Our target is a short chain dehydrogenase from the Terrabacteria group. The site we are looking at combines an exposed strand edge with a largely hydrophobic surface beside it.

The target sequence is: MVRAFAPIIERNSGGSILNILSVLSWFSIGGAGAYTAAKSAEWGLTNVLRLNLAARNIRVAGLHVGYMDTDMTAKISAPKANPADIAKIAIDGIEADSYEILADDLSRKVQKDLAGGVAVLYPELFQDTTKKELHQNGDL

We compare a series of variants, beginning with this 79-residue minibinder: EPEAERILRDIAAEAIAFFTSLNHDDSLSAAEKEAAVREFERENRDKLLAPYRNGVLIEPEVLPSGGTKVIFRVSPYLQ

Predicted starting complex, target first:
């Protein structure tokens, strides 16, 4: 860690920390393994900071974002959010004392689905036997 | 005080938009992201520091993972 800001915020009568996360803190897609691992770890650290800093009047909020209009998503055809729009949502969430700020419909859906576990997050893993033949032994 | 509140929100939103875009730019190393943060702070020093000197602290940090965070002080209006 390059710098610790908690003592500065505490001396100034508390504050908020915003950690910029991702929907990929909570689920994964193929080809994004390193990114999703980093975002999952950052969400874990966010939760530790929430617990450790609350007594010092420092709120820790996480901003979860799906797709943004950036160079990273240039080849993705899904709807993308403008960074300025995301920033407004984040500010509104901080002012509302939210701990988790969900910037888009995808983030809201994934958070809801997380409680349902693997079967809800990754239903494709459970679609394997719809063509299983019914073996009827008409032994007659 | 309402005007100062509005100015602080506008500057914070501009910073959050920048750091959100930077955080999602996986073409940059953590060191390159740190350099971009320093440049953003230098280019925007008057906007970031003048209204915030006594009430609001915005201090970006690039995490070892390459992620970013932004720190806000809650009470810019109590100075």
């Amino acid at each position: 860690m390059v710098r610790a800001f908690a003592p500065i915020i505490e001396r100034n009568s508390g504050g908020s920390i915003l950690n910029i996360l991702s929907v990929l803190s909570w689920f994964s897609i193929g080809g994004a393994g390193a990114y999703t691992a980093a975002k999952s770890a950052e969400w874990g650290l966010t939760n530790v900071l929430r617990l450790n800093l609350a007594a010092r009047n420092i709120r820790v909020a996480g901003l979860h974002v799906g797709y943004m209009d950036t160079d990273m998503t240039a080849k993705i055809s899904a709807p993308k959010a403008n960074p300025a729009d995301i920033a407004k949502i984040a500010i509104d969430g901080i002012e509302a004392d939210s701990y988790e700020i969900l910037a888009d419909d995808l983030s809201r859906k994934v958070q809801k689905d997380l409680a349902g576990g693997v079967a809800v997050l990754y239903p494709e893993l459970f679609q394997d036997t719809t063509k299983k033949e019914l073996h009827q032994n008409g032994d007659l | 005080e309402p005007e100062a509140e509005r100015i602080l929100r506008d500057i914070a939103a501009e910073a959050i938009a920048f750091f959100t875009s930077l955080n999602h730019d996986d073409s940059l190393s953590a060191a390159e992201k740190e350099a971009a943060v320093r440049e953003f702070e230098r280019e925007n020093r008057d906007k970031l520091l003048a209204p915030y000197r006594n009430g609001v602290l915005i201090e970006p940090e690039v995490l070892p993972s390459g992620g970013t965070k932004v720190i806000f002080r809650v009470s810019p209006y109590l100075q």

All structures and binding outcomes here are computed predictions, with nothing measured in an experiment.

At the outset, the binder's second strand pairs with the backbone of target Ser16, Leu18 and Ile20, while its first helix lies across target Ala87, Ala90 and Ile91. Each step starts from the best design so far, which we'll call the working design.

We begin in the first helix with Leu8Val and Ser21Val. Leu8 has no lasting contact, and Ser21 only grazes target Met68 and Pro83. Together, the replacements appear to improve predicted binding greatly. Val8 now meets target Ala4, and Val21 rests against target Pro83. Compact hydrophobic side chains may seat the helix better, though we cannot divide the credit. Both enter the working design.

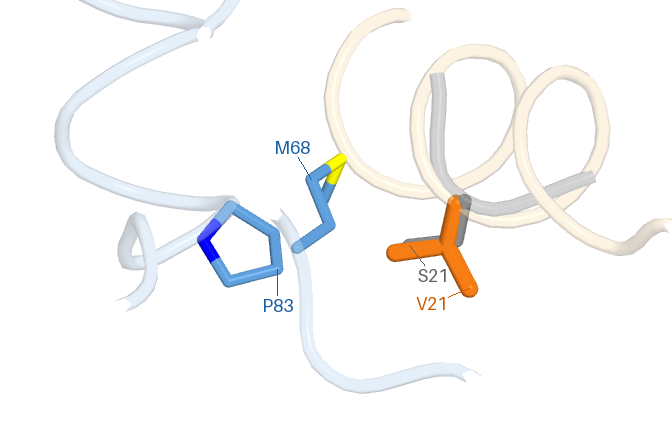
Ser21Val is shown with the old side chain in gray, the new in orange, and target Met68 and Pro83 in blue. Only one of the repeated predictions is pictured each time, with dashes for its possible hydrogen bonds; the discussion ignores those that don't recur across predictions.

Next is Ile16Phe, midway along that helix, where isoleucine nestles among target Leu18, Ala87, Ala90 and Ile91. The modelled complex is likely far looser than with the working design. The variant cannot be placed reliably on the target, perhaps because a rigid ring does not fit this hollow. We keep Ile16.

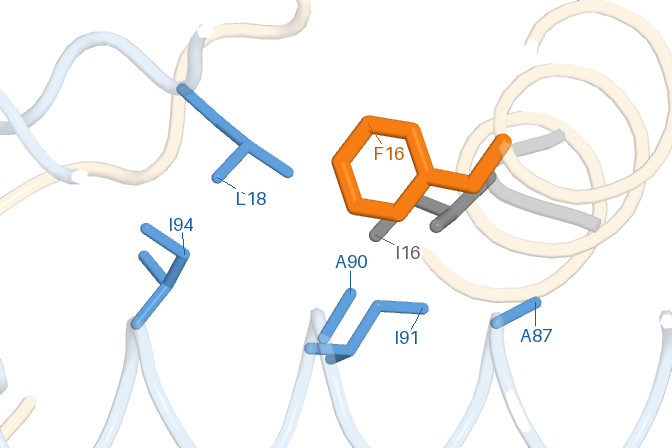
Ile16Phe is shown with target Leu18, Ala87, Ala90, Ile91 and Ile94.

Toward the helix's end, Asn23Ala replaces a residue that touches target Ile20 and hydrogen bonds to target Lys39. Next to the working design, this variant is predicted to bind about equally well. Alanine keeps the Ile20 contact and gives up the hydrogen bond, which suggests that the bond adds little overall. Asn23 stays.

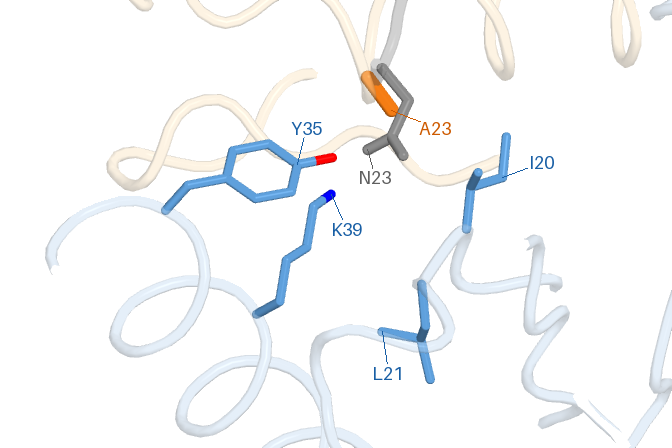
Asn23Ala is shown with target Ile20, Leu21, Tyr35 and Lys39.

Now take Ala13Arg with Asn54Gly. Ala13, in the first helix, brushes target Ala87 and Ile91; Asn54, in the second, touches target Val2. The variant's predicted grip is much looser than before. Arg13 presses on target Ala87, Gly54 loses contact, and the binder shifts. Arginine may crowd the interface, or glycine may destabilize its helix. We take neither forward.

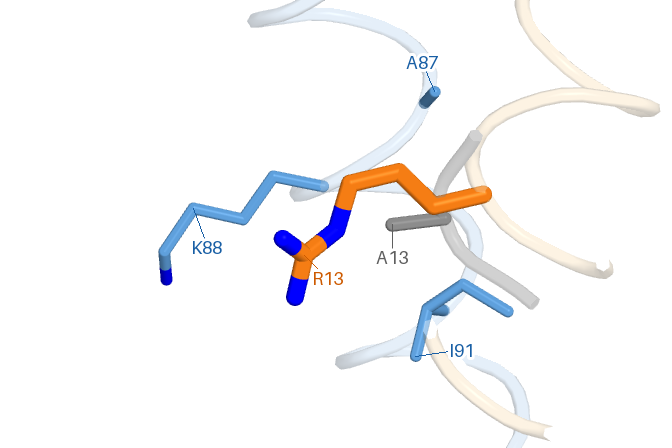
Ala13Arg is shown with target Ala87, Lys88 and Ile91.

Arg9Tyr changes a first-helix residue that lies against target Ala4 and Ile91 and forms a salt bridge with target Glu95. The computed verdict is a greatly impaired binder. Tyrosine retains only the Ile91 contact, and the binder moves. A neutral ring cannot replace the charge pairing, which probably helps position the helix. Arg9 remains.

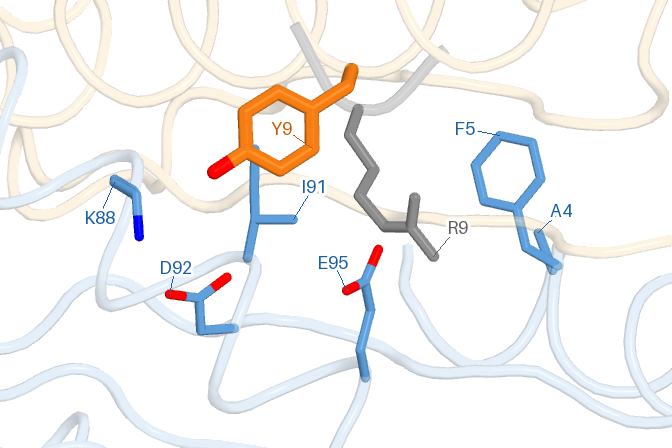
Arg9Tyr is shown with target Ala4, Phe5, Lys88, Ile91, Asp92 and Glu95.

On the binder's second strand we try Lys69Arg, where lysine leans on target Asn19. In terms of predicted binding, this is an improvement over the working design. Arginine keeps that contact and adds a hydrogen bond to the same residue, a plausible benefit of its broad guanidinium group. Elsewhere, binder Arg9 gains a salt bridge with target Asp92. We carry Arg69 forward.

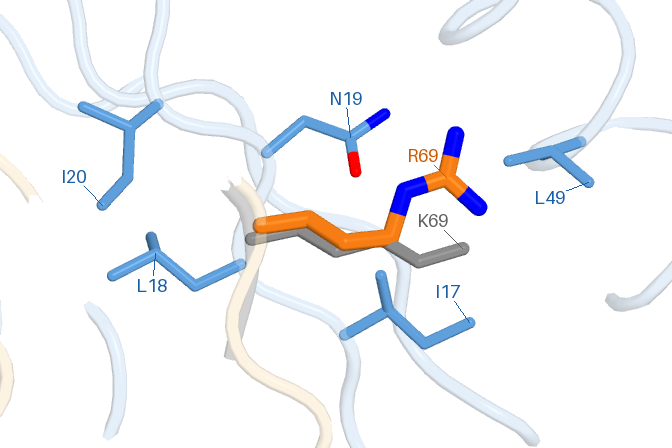
Lys69Arg is shown with target Ile17, Leu18, Asn19, Ile20 and Leu49.

The next step pairs Val56Ala with Ser65Phe. Val56, on the first strand, touches target Phe5 and Ala6; Ser65, in a loop, hydrogen bonds to target Glu42. The pair appears to impair predicted binding. Ala56 loses its contacts, while Phe65 trades the hydrogen bond for packing against target Ala38, Ala41, Glu42 and Leu45. That packing apparently fails to cover the losses, and neither replacement is kept.

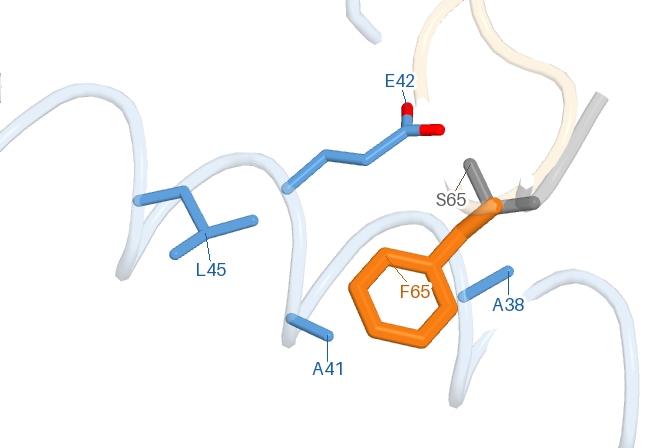
Ser65Phe is shown with target Ala38, Ala41, Glu42 and Leu45.

Val56Ile comes with Val74Ser. Val56 again starts against target Phe5 and Ala6, and Val74, on the second strand, against target Glu10. The modelled complex is likely about as tight as with the working design. Ile56 meets target Phe5 and Ile9, while Ser74 only skims target Ile9 and Gly14. Both changes may be tolerated, or their effects may cancel. The valines stay.

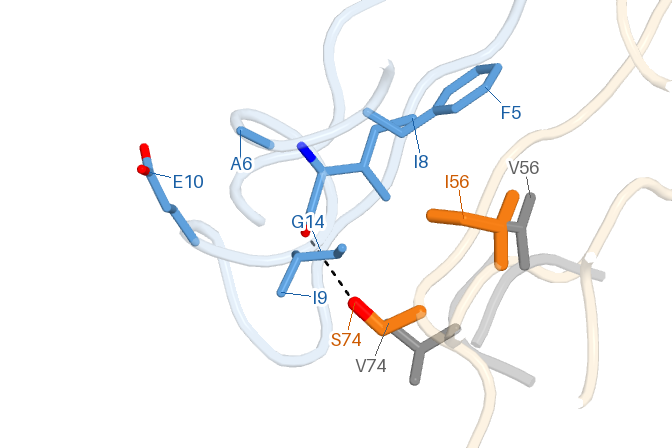
Val74Ser and Val56Ile are shown with target Phe5, Ala6, Ile8, Ile9, Glu10 and Gly14.

With Ile16Gly, we remove the side chain that sits among target Leu18, Ala87, Ala90 and Ile91. This variant is predicted to bind far worse than the working design, and no dependable bound arrangement emerges. Glycine presumably leaves the hollow empty and makes the helix more flexible. Taken with phenylalanine, it suggests a need for a particular size and shape. We retain Ile16.

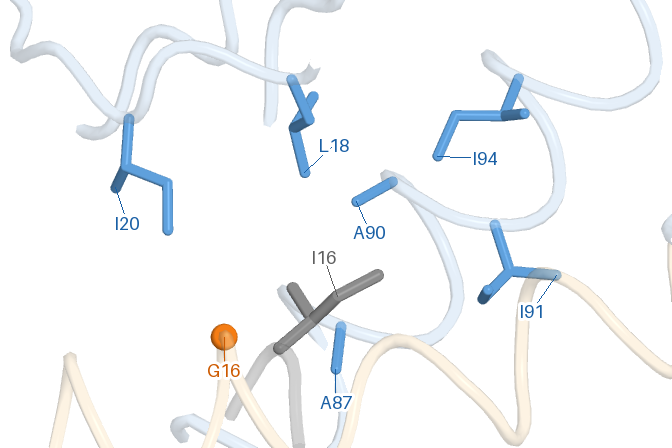
Ile16Gly is laid onto the earlier design's pose, beside target Leu18, Ile20, Ala87, Ala90, Ile91 and Ile94.

Now consider Ala12Ile and Phe72Trp. Ala12, in the first helix, touches target Phe5. Phe72, on the second strand, contacts target Phe5, Ile9 and Ile94, and pairs with the backbone of target Ser16. The expected grip is much looser than before. Ile12 adds a contact with target Ile91. Trp72 keeps the backbone bond but exchanges target Phe5 and Ile9 for Ser16 and Leu18, and binder Val56 also loses target Phe5. Extra bulk at either position may disturb this hydrophobic cluster, and we drop both replacements.

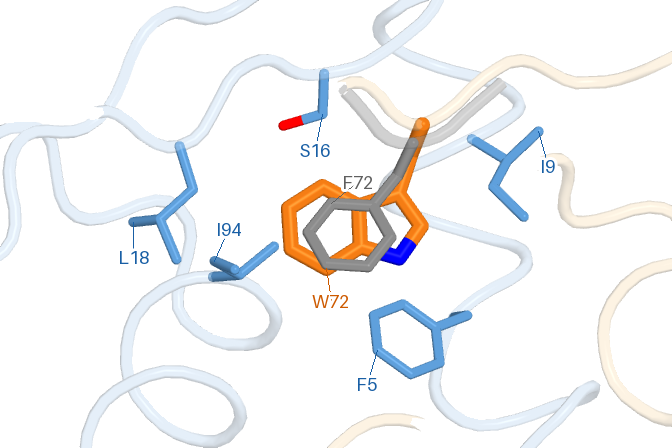
Phe72Trp is shown with target Phe5, Ile9, Ser16, Leu18 and Ile94.

On the same strand, we combine Arg69Lys with Phe72Leu. Arg69 hydrogen bonds to target Asn19, and Phe72 has the contacts we just saw. The predicted verdict is a severely impaired binder. The binder shifts, and both new residues scarcely reach the target strand. We have already seen lysine rank below arginine, and leucine may compound that by underfilling the ring's space. The working design is unchanged.

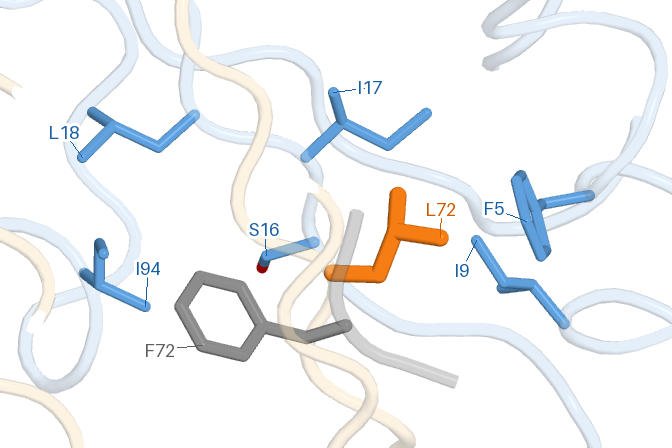
Phe72Leu is shown with target Phe5, Ile9, Ser16, Ile17, Leu18 and Ile94.

Back in the first helix, Phe19Met replaces a ring that only grazes target Ile20. For predicted binding, this is a gain over the working design. Methionine also just grazes that residue, so its own contacts don't explain the result. Elsewhere, binder Val8 picks up target Phe5, and binder Leu78 picks up target Met1. We adopt Met19.

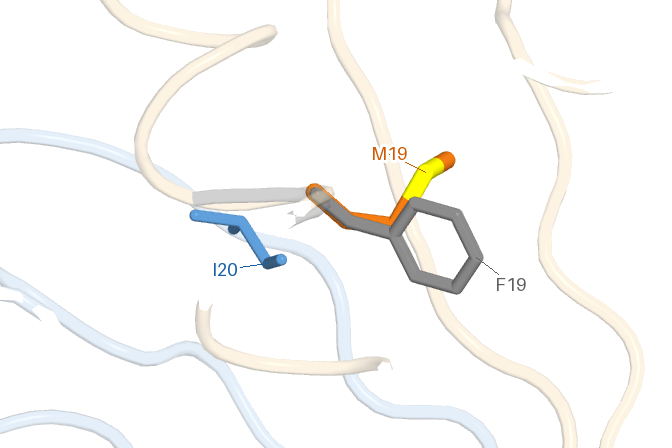
Phe19Met is shown with target Ile20.

Leu78Val shortens that leucine in the binder's tail, which now rests on target Met1. It appears to have essentially no effect on predicted binding. Valine makes no persistent contact, so the touch on Met1 is probably worth little. We stay with Leu78.

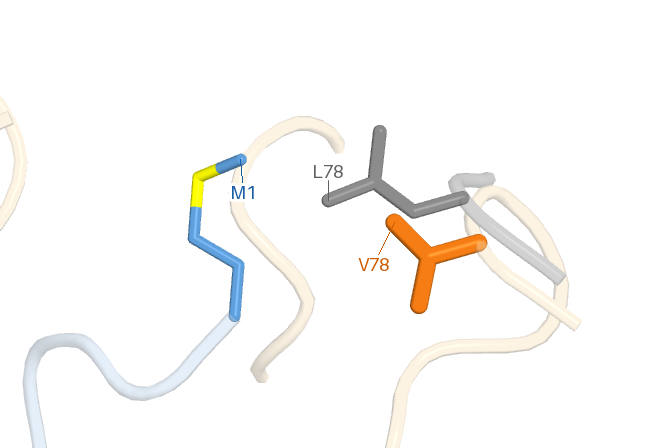
Leu78Val is shown with target Met1.

Next door, Gln79Tyr changes the binder's terminal residue, which has no regular partner on the target. The modelled complex is likely no different in strength from the working design's. Tyrosine finds no partner either, as we might expect of a loose chain end. Binder Glu5 loses target Val2 and Arg3 at no evident cost. Gln79 stays.

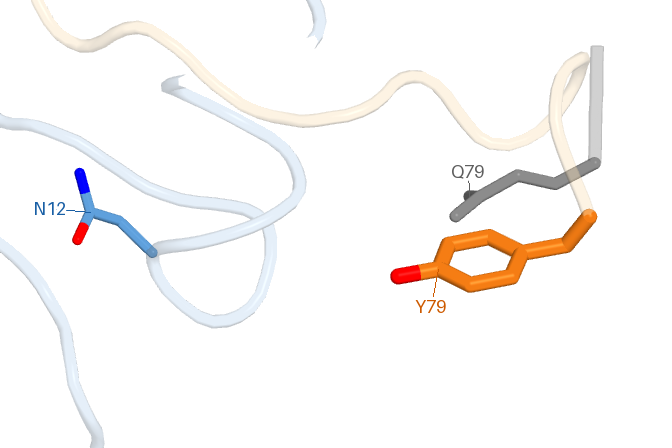
Gln79Tyr is shown with target Asn12.

Val8Phe puts a ring in the first helix, where valine touches target Ala4 and Phe5. Beside the working design, this variant is expected to bind about equally well. Phe8 reaches target Phe5, Ala6, Ile8 and Ile91, while binder Glu5 lets go of target Val2 and Arg3. This region seems able to rearrange around a ring without net benefit. We keep Val8.

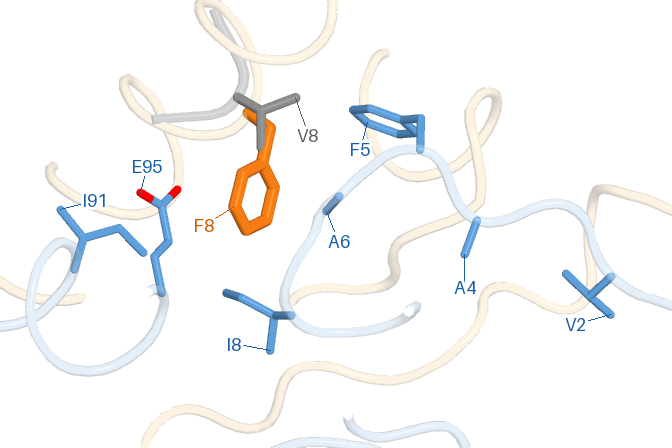
Val8Phe is shown with target Val2, Ala4, Phe5, Ala6, Ile8, Ile91 and Glu95.

We then pair Ile16Trp with Val74Lys. Ile16 sits among target Leu18, Ala87, Ala90 and Ile91, and Val74 now touches target Ile8 and Ile9. The computed grip is far looser than before. Trp16 reaches target Leu63 but loses Ile91, and Lys74 holds only target Ile9. An oversized residue at binder position 16 would fit the earlier results, although a charge beside hydrophobic residues could also hurt. Neither goes forward.

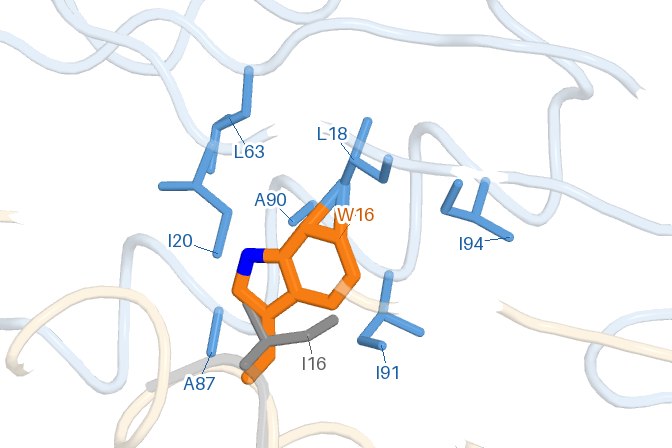
Ile16Trp is shown with target Leu18, Ile20, Leu63, Ala87, Ala90, Ile91 and Ile94.

Ala12Gln lengthens the small helix residue that meets target Phe5. The modelled verdict is an impaired binder. Glutamine leaves Phe5 for target Ile91, probably bringing a polar amide into a snug hydrophobic space. A preference for small size would also fit the earlier isoleucine variant, though that carried a second replacement. Ala12 remains.

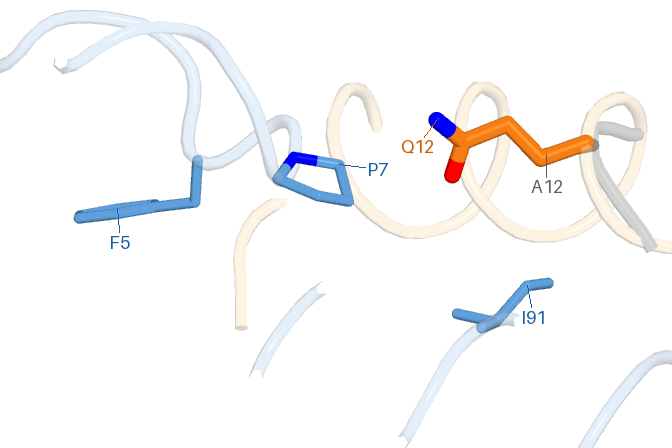
Ala12Gln is shown with target Phe5, Pro7 and Ile91.

Glu5Lys reverses a charge early in the first helix, where glutamate touches target Val2, Arg3 and Ala4 and hydrogen bonds to the Arg3 backbone. In predicted binding, it is neither a gain nor a loss relative to the working design. Lysine keeps only target Ala4, suggesting again that these edge contacts contribute little. We leave Glu5 in place.

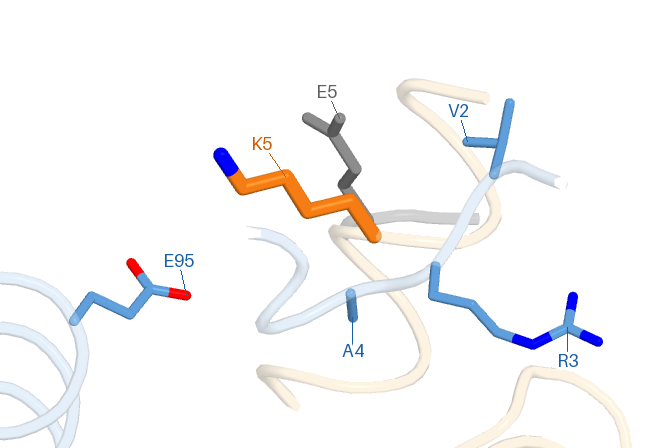
Glu5Lys is shown with target Val2, Arg3, Ala4 and Glu95.

That brings us to the best design of the series, which carries Leu8Val, Phe19Met, Ser21Val and Lys69Arg. Its interface is modelled with confidence, and it is predicted to bind far better than the starting design.

Its sequence is: EPEAERIVRDIAAEAIAFMTVLNHDDSLSAAEKEAAVREFERENRDKLLAPYRNGVLIEPEVLPSGGTRVIFRVSPYLQ

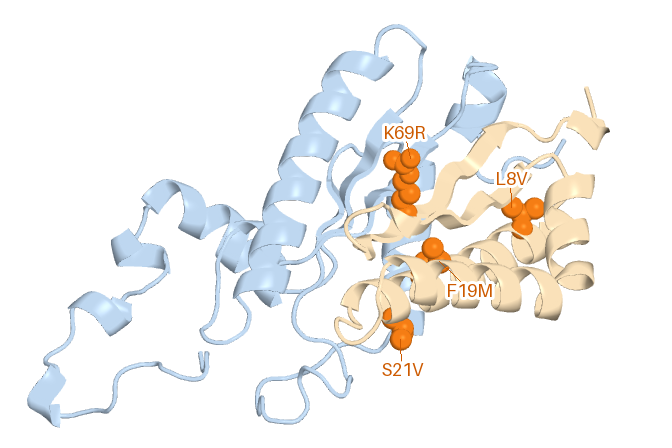
The whole final complex is shown with the target in pale blue, the binder in pale orange, and side chains that differ from the start as orange spheres.

So what does this target want from a binder? The predictions favor a strand that pairs with its exposed edge, with binder Thr68, Val70 and Phe72 bonding to the backbone of target Ile20, Leu18 and Ser16. Along that strand, they favor arginine at 69, facing target Asn19, although its hydrogen bond does not persist in the final model. They also support phenylalanine at 72, against target Phe5 and Ile94, with the caution that its alternatives come only in paired replacements.

On the binder's first helix, they favor isoleucine at 16 to fill the hydrophobic hollow, arginine at 9 to pair with target Glu95, and a small alanine at 12 and perhaps at 13. Valines at 8 and 21 are favored as a pair, and methionine at 19 for reasons that remain unclear. Binder positions 5, 23, 78 and 79 tolerate the replacements tried, and position 8 accepts a ring.

What the predictions discourage is emptying or overfilling the hollow at binder position 16, giving up the salt bridge at 9, and crowding the cluster around target Phe5. At this site, they favor a side chain that fits its space over one that simply reaches more of the target.